# A helical minibinder against a DUF2007 protein

The site on this DUF2007 domain-containing protein from Brevibacillus posed a problem of mixed chemistry. A helix bearing tryptophan and lysine lay beside aliphatic strand residues and a glutamate-rich loop, so a binder had to cover nonpolar surface while accommodating charges of both signs. Nothing was tested at the bench, and all structures and effects on binding are computed predictions.

Target sequence: MEKSLYFVVSWADAKQYSDALKKLGIEHIIETPEEIPSLVPGELAFVFPSLPVRIYAKVRTLFSHNGKRY

Starting minibinder, 89 residues: SPEAEAQARRDRRFIREALRELARLFRNAPAPLRRAFREFRREVEAGRPEGAMQVFVYHLQDPAKLPGAERIGLLMIEVIGRALRLARQ

The two are predicted to dock like this:
Amino acid sequence: MEKSLYFVVSWADAKQYSDALKKLGIEHIIETPEEIPSLVPGELAFVFPSLPVRIYAKVRTLFSHNGKRY
Amino acid sequence: SPEAEAQARRDRRFIREALRELARLFRNAPAPLRRAFREFRREVEAGRPEGAMQVFVYHLQDPAKLPGAERIGLLMIEVIGRALRLARQ
């Protein structure tokens, strides 16, 4: 998967975000501070390819933040 | 490259030692958590770190509130990250 943007979450919240993305049919991968050094311990990143505007809008609504460029 | 191979050796050593420590920490955990840890370890050892992440996120995240849960969760995340790096080399 191309990696274009990511959203940072606490690891304690990862299940709820993964469940929501699966319900929406939105492909993602989850990465750690070993892959994205700006993450602090206990954080995970939900990583996405370039998203169509309609899909990005759903993802942004889910995470309640703008994503970060990968 | 020599540097990539050296990093891979460090990652494999870390994973091996971390899994040994995690096994000790889960020894007295409730049976569902012990089963989840065995699945996590199996995924890591099989070179399937994405599977290990799924086990962690779905079966170990909330119950990772064991005594020492922060250390356990951080260690598992680091194991996954090093395994992801190994799988992409």
């Amino acid at each position: 998967m191309e990696k274009s943007l990511y959203f940072v979450v606490s690891w304690a919240d990862a299940k709820q975000y993964s469940d929501a993305l699966k319900k929406l049919g939105i492909e993602h991968i989850i990465e750690t501070p070993e892959e994205i050094p700006s993450l602090v311990p206990g954080e995970l990143a939900f990583v996405f390819p370039s998203l169509p505007v309609r899909i990005y809008a759903k993802v942004r609504t889910l995470f309640s933040h703008n994503g970060k460029r990968y | 490259s020599p540097e990539a191979e050296a990093q891979a050796r460090r990652d494999r050593r870390f994973i091996r030692e971390a899994l040994r420590e995690l096994a000790r920490l889960f020894r007295n955990a409730p049976a569902p958590l012990r089963r989840a840890f065995r699945e996590f370890r199996r995924e890591v050892e099989a070179g399937r770190p994405e599977g290990a992440m799924q086990v962690f996120v779905y079966h170990l995240q909330d119950p990772a509130k064991l005594p020492g849960a922060e250390r356990i969760g951080l260690l598992m995340i680091e194991v996954i990250g090093r395994a992801l790096r190994l799988a992409r080399q």

Each trial made substitutions in the incumbent, the best design up to that point, and was compared with it.

## The face formed by binder helices 3 and 4

In trial 1, the predicted affinity with L74V/G81L trailed that of the starting design by a wide margin. On binder helix 4, Leu74 had rested against target Pro41, while Gly81 had grazed target Thr32, Glu34 and Glu35. The variant could not be placed reliably. A leucine at 81 may have crowded the loop, but the two substitutions were not separated.

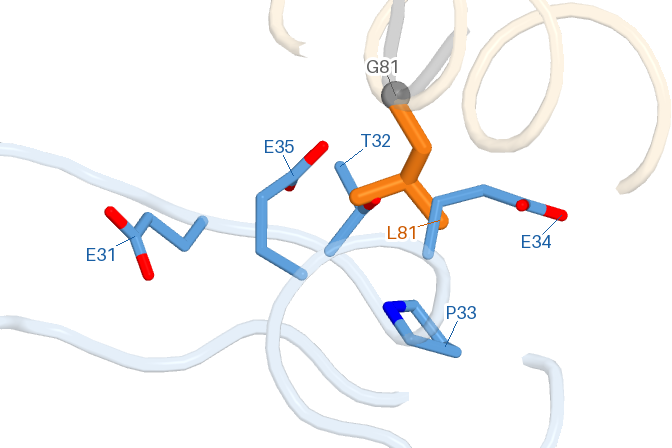
G81L overlaid on the earlier pose beside target Glu31 to Glu35, with the old side chain gray, the new one orange and target residues blue. The close-ups each come from a single predicted structure, whose polar contacts are dashed; the discussion ignores those that don't recur across predictions.

Trial 2 compared M53H/Q61K with the incumbent, and its modelled binding was judged far worse. On binder helix 3, Met53 had lain against target Ile30 and Leu44, and Gln61 against target Lys15. No dependable complex emerged. Histidine may have fitted the aliphatic patch poorly, or the new lysine may have repelled the target's.

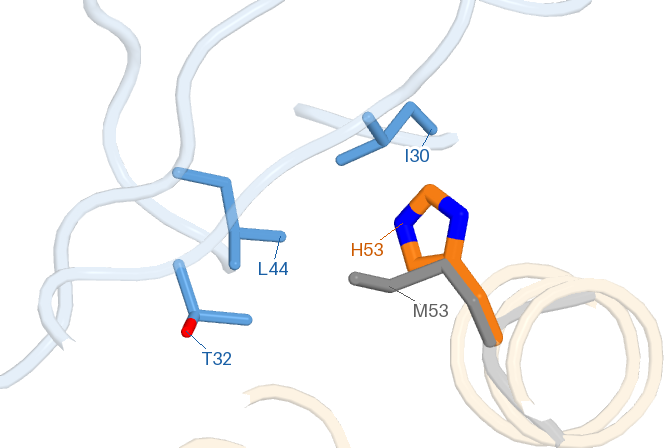
M53H overlaid on the earlier pose near target Ile30, Thr32 and Leu44.

## Helix 3 opposite target Lys15

Given L60S, the trial 3 variant was expected to surpass the incumbent in binding. Binder Leu60 had made no lasting contact, whereas Ser60 met target Trp11 and hydrogen-bonded to the backbone of target Lys15. Elsewhere, binder Val57 lost target Lys15, and binder Tyr58 lost its packing and hydrogen bond with target Ser18. The small hydroxyl side chain plausibly let helix 3 settle differently, gaining more than those contacts had supplied. L60S was carried forward.

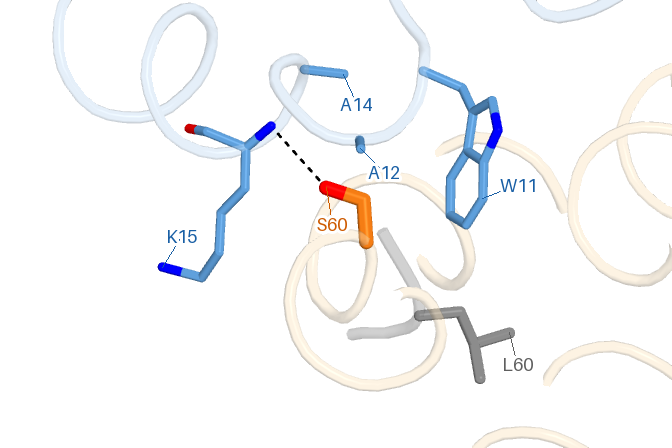
L60S near target Trp11, Ala12, Ala14 and Lys15, with the old binder overlaid on the new pose.

In trial 4, Q61S raised the predicted affinity. Binder Gln61 had pressed against target Lys15, while Ser61 only brushed that residue and target Ala12. Binder Tyr58 also eased off the lysine. These losses did not explain the gain, although a short polar residue may have been easier to accommodate. Q61S joined the incumbent.

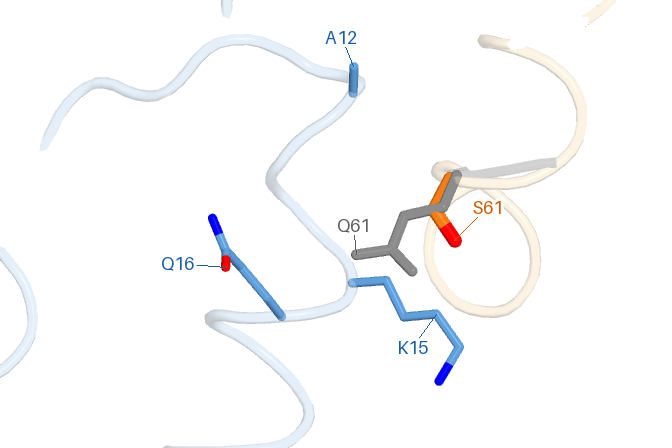
Q61S beside target Ala12, Lys15 and Gln16.

Trial 5 introduced S61V, and the binder's computed hold became far looser. Where Ser61 had lightly touched target Ala12 and Lys15, the valine variant had no trustworthy placement. Valine lacks a hydroxyl and branches next to the backbone, which may have suited neither the helix nor the nearby charge.

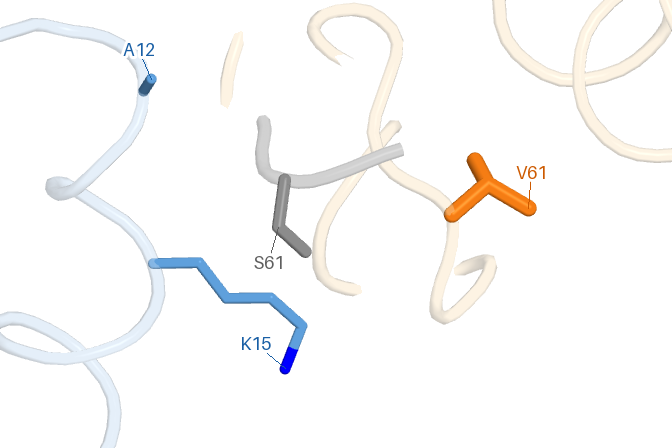
S61V overlaid on the earlier pose near target Ala12 and Lys15.

## From target Trp11 to the acidic loop

With M53L/G73L in trial 6, the modelled association seemed to deteriorate sharply. Binder Met53 had covered target Ile30 and Leu44, and binder Gly73 had sat just within reach of target Trp11. No reliable arrangement was found for the variant. Added bulk near the tryptophan was one possible cause, and branching at 53 another.

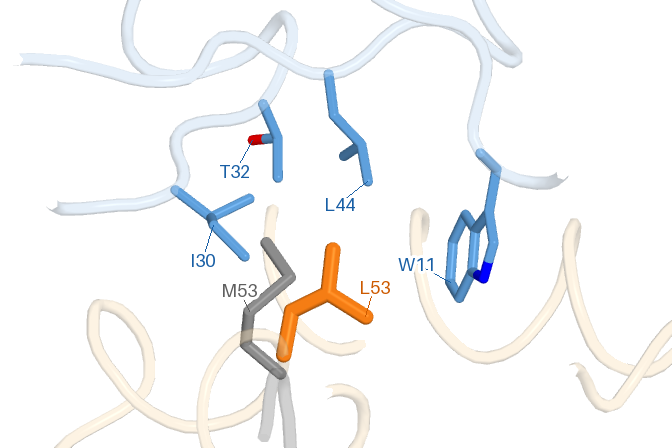
M53L among target Trp11, Ile30, Thr32 and Leu44.

In trial 7, the affinity predicted for I80T fell far below the incumbent's. Ile80 on binder helix 4 had leaned on target Thr32, and Thr80 kept no stable contact. Both side chains are branched, so the loss pointed to a need for isoleucine's greater reach and nonpolar surface.

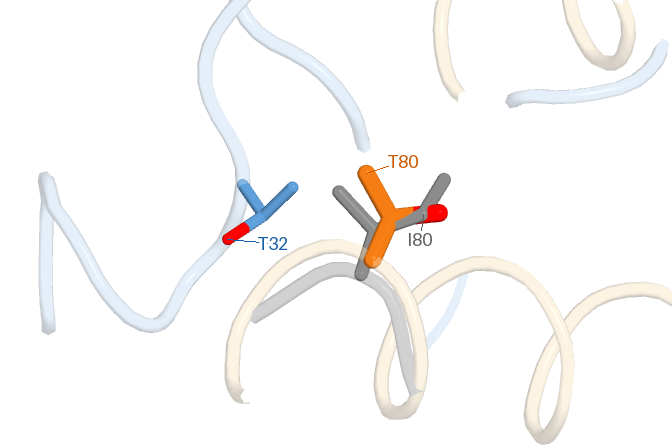
I80T opposite target Thr32.

Trial 8 set R85V against the incumbent, and its predicted binding was judged worse. Binder Arg85 had lain along target Glu34 and formed a salt bridge with it, whereas Val85 scarcely reached target Glu34 and Glu35. Among other shifts, binder Glu78 came near the like charge of target Glu34, and binder Ser60 lost its hydrogen bond. Binder Val57 and Tyr58 regained target Lys15, apparently too little to replace the charge pair.

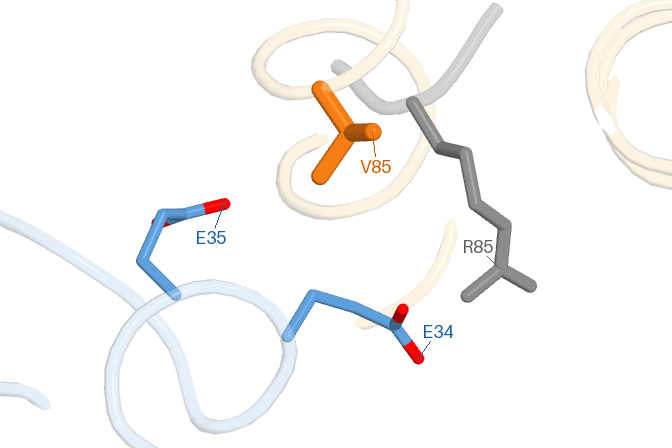
R85V facing target Glu34 and Glu35.

Given I77L/G81A, the trial 9 variant was expected to fall far short of the incumbent in binding. Binder Ile77 had spanned target Trp11, Thr32, Gly42 and Leu44, but Leu77 kept only the tryptophan and glycine. Binder Ala81, like Gly81, merely skimmed the loop. Binder Pro63 and Ala64 also lost target Trp11, and binder Leu74 lost target Pro41. Either the altered branching or the added methyl could have unseated the helices.

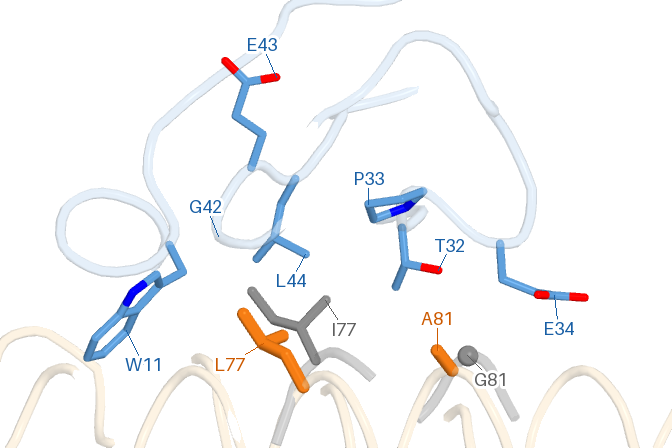
I77L/G81A with target Trp11, Thr32 to Glu34, and Gly42 to Leu44.

In trial 10, A64M greatly lowered the computed affinity. Alanine and methionine at this helix 3 position both contacted target Trp11. Farther away, binder Ile80 left target Thr32 while binder Leu84 gained target Glu35. That suggested a shift of helix 4, though the local contacts did not explain the penalty.

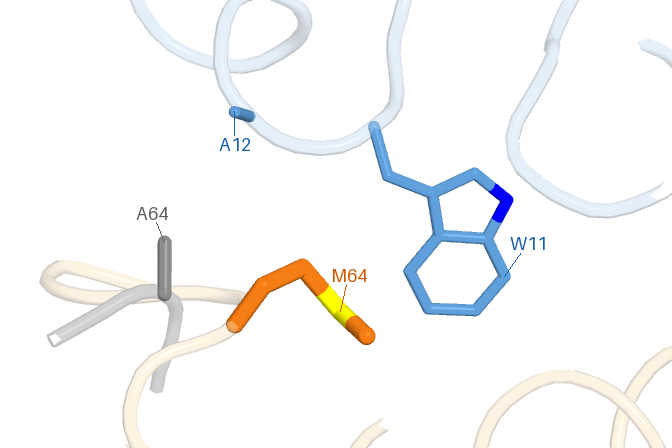
A64M beside target Trp11 and Ala12.

The change in trial 11 was I77V/I80S, and the predicted grip was much looser. The two binder isoleucines had shared target Thr32, with Ile77 also reaching target Trp11, Gly42 and Leu44. Shortening both left no credible bound structure. In light of I80T, serine at 80 may have been enough to cause this.

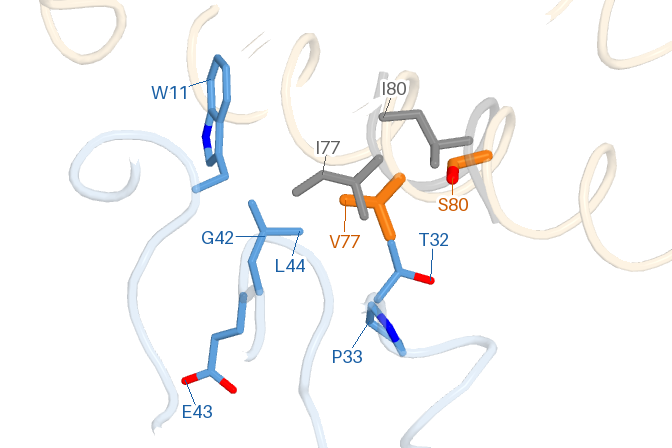
I77V/I80S with target Trp11, Thr32, Pro33, and Gly42 to Leu44.

With R85H in trial 12, the computed association appeared to weaken greatly. Binder His85 made no persistent contact, giving up arginine's packing and salt bridge with target Glu34, although binder Tyr58 regained target Lys15. Histidine is shorter and mostly uncharged at neutral pH, so, like valine, it probably could not engage the acidic loop.

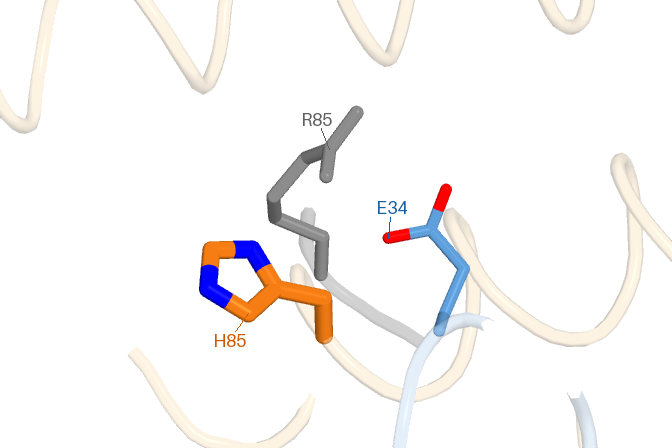
R85H opposite target Glu34.

In trial 13, the predicted affinity conferred by M53K roughly equalled the incumbent's. Binder Lys53 kept methionine's contact with target Ile30 and lost target Leu44, but added a hydrogen bond to the Ile30 backbone and a salt bridge to target Glu35. Binder Ile77 and Ile80 both left target Thr32. The polar gains seemed to balance the lost packing, and Met53 stayed.

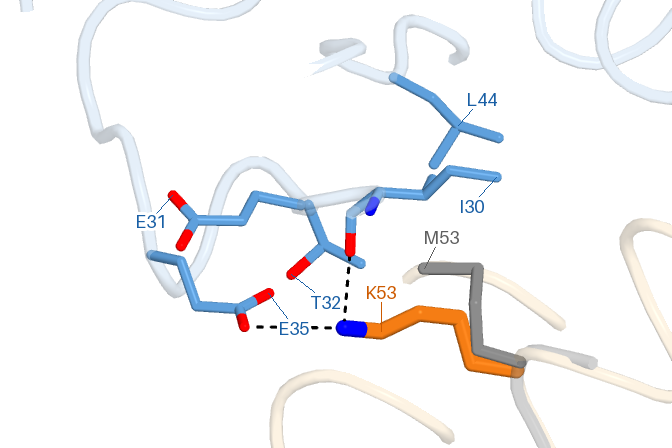
M53K among target Ile30, Glu31, Thr32, Glu35 and Leu44.

## Target Trp11 and the surrounding rim

Trial 14 weighed P63I/L84A against the incumbent, and its modelled binding was judged better. Binder Ile63 contacted target Trp11 as proline had, and neighboring Ala64 gained target Ala12. Binder Leu84 had only grazed target Thr32 and Glu35, and Ala84 still grazed the latter. Replacing proline may have relaxed helix 3 while keeping nonpolar surface against the indole ring, but neither substitution was tested alone. Both were carried forward.

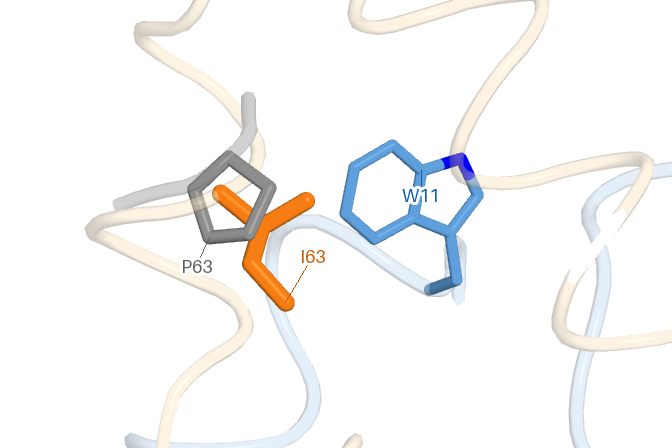
P63I against target Trp11.

Given S61D/L74M, the trial 15 variant was expected to bind about as well as the incumbent. Binder Asp61 lay against target Lys15 more fully than serine had, though no salt bridge appeared. Binder Met74 took over leucine's contact with target Pro41, suggesting that either nonpolar chain could serve. Neither substitution was kept.

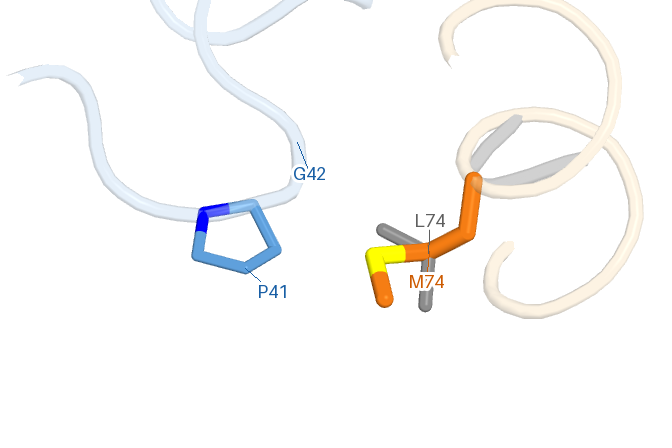
L74M beside target Pro41 and Gly42.

In trial 16, Y58M/I77V left the predicted affinity essentially unchanged. Binder Tyr58 by then only brushed target Lys15, as did Met58. Binder Val77 retained target Thr32 and Leu44 but gave up Trp11 and Gly42. Valine shares isoleucine's branching, which may have preserved the more useful contacts, and the result strengthened the suspicion of I80S in trial 11. The incumbent stood.

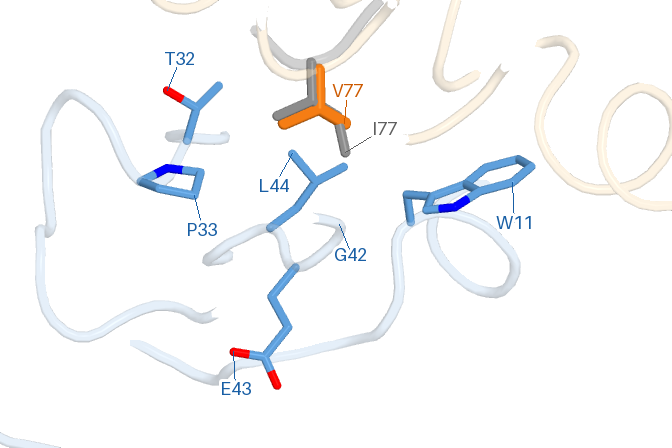
I77V with target Trp11, Thr32, Pro33, and Gly42 to Leu44.

Trial 17 brought F56Y/I63A, and the modelled hold was far looser. Both binder positions still touched target Trp11, Tyr56 added target Leu44, and binder Tyr58 regained target Lys15, so the contacts did not account for the drop. Burying a hydroxyl at 56 or thinning the cover over the tryptophan at 63 could each have been costly.

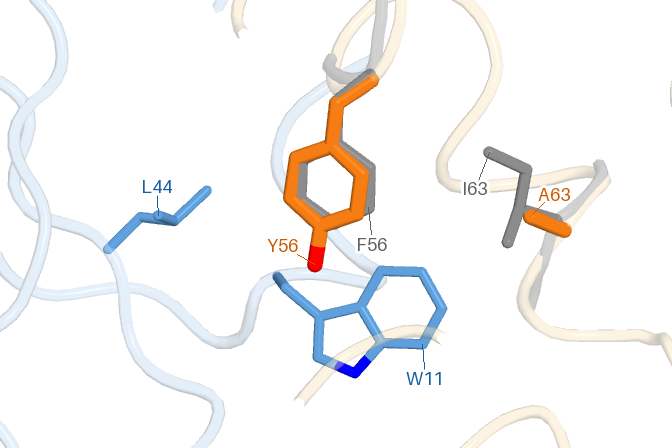
F56Y/I63A near target Trp11 and Leu44.

With S61D alone in trial 18, the predicted association seemed to hold. Binder Asp61 again replaced serine's glancing touch with closer packing against target Lys15. Together with the glutamine and valine results, this suggested a preference for short polar residues, with no evident reward for negative charge. Ser61 was retained.

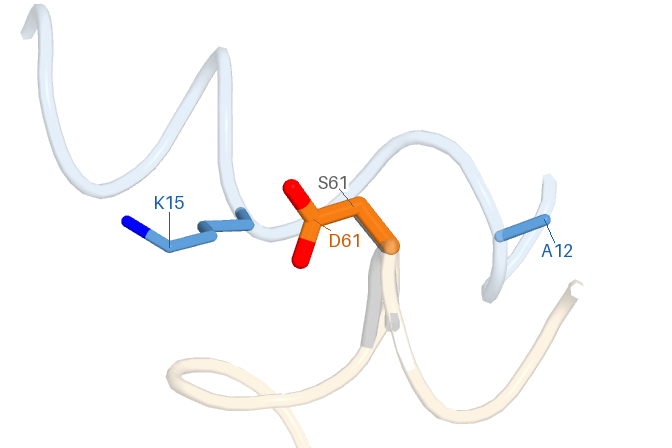
S61D beside target Ala12 and Lys15.

In trial 19, the computed affinity with A64W about matched the incumbent's. Binder Trp64 contacted target Trp11 and Ala12, just as alanine had, and was not adopted. Size alone therefore seemed a poor explanation for the A64M penalty, although that trial had proline rather than isoleucine at binder position 63.

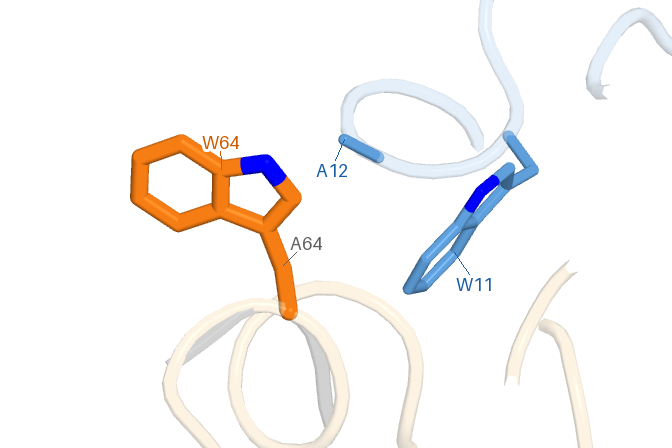
A64W beside target Trp11 and Ala12.

## The interface as a whole

The best design was the trial 14 variant, carrying L60S/Q61S/P63I/L84A. It was predicted to bind far better than the start, and its interface was modelled with confidence.

Final sequence: SPEAEAQARRDRRFIREALRELARLFRNAPAPLRRAFREFRREVEAGRPEGAMQVFVYHSSDIAKLPGAERIGLLMIEVIGRAARLARQ

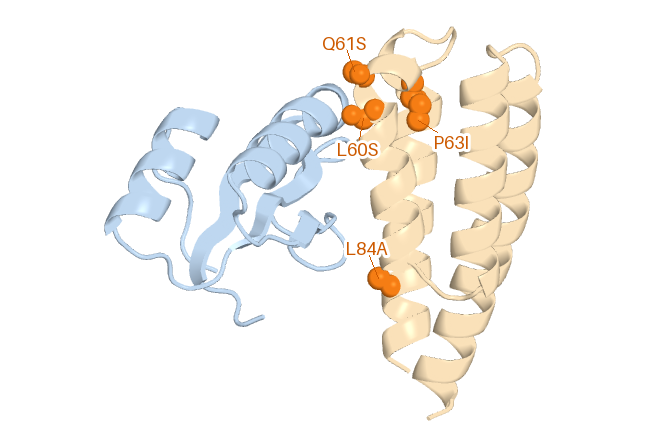
The final complex, with the target pale blue, the binder pale orange and side chains that differ from the start as orange spheres.

The predictions favored nonpolar cover for target Trp11, supplied by binder Phe56, Ile63, Ala64 and Ile77. Beside it they favored small polar residues: serine at 60 to bond with the backbone of target Lys15, and serine or aspartate at 61. Binder Met53 and Val57 covered target Ile30, with lysine an even trade at 53. Helix 4 did best with leucine or methionine at 74, isoleucine or possibly valine at 77, and Ile80 against target Thr32. The acidic loop favored long, positively charged partners, with binder Arg85 pairing with target Glu34 and binder Arg88, never varied, pairing with target Glu34 and Glu35.

The predictions argued against valine at 61, methionine at 64, a shorter polar residue at 80 and removal of the charge at 85. Enlarging binder Gly73 or Gly81 and making the F56Y/I63A changes also looked risky, though that evidence came only from paired substitutions.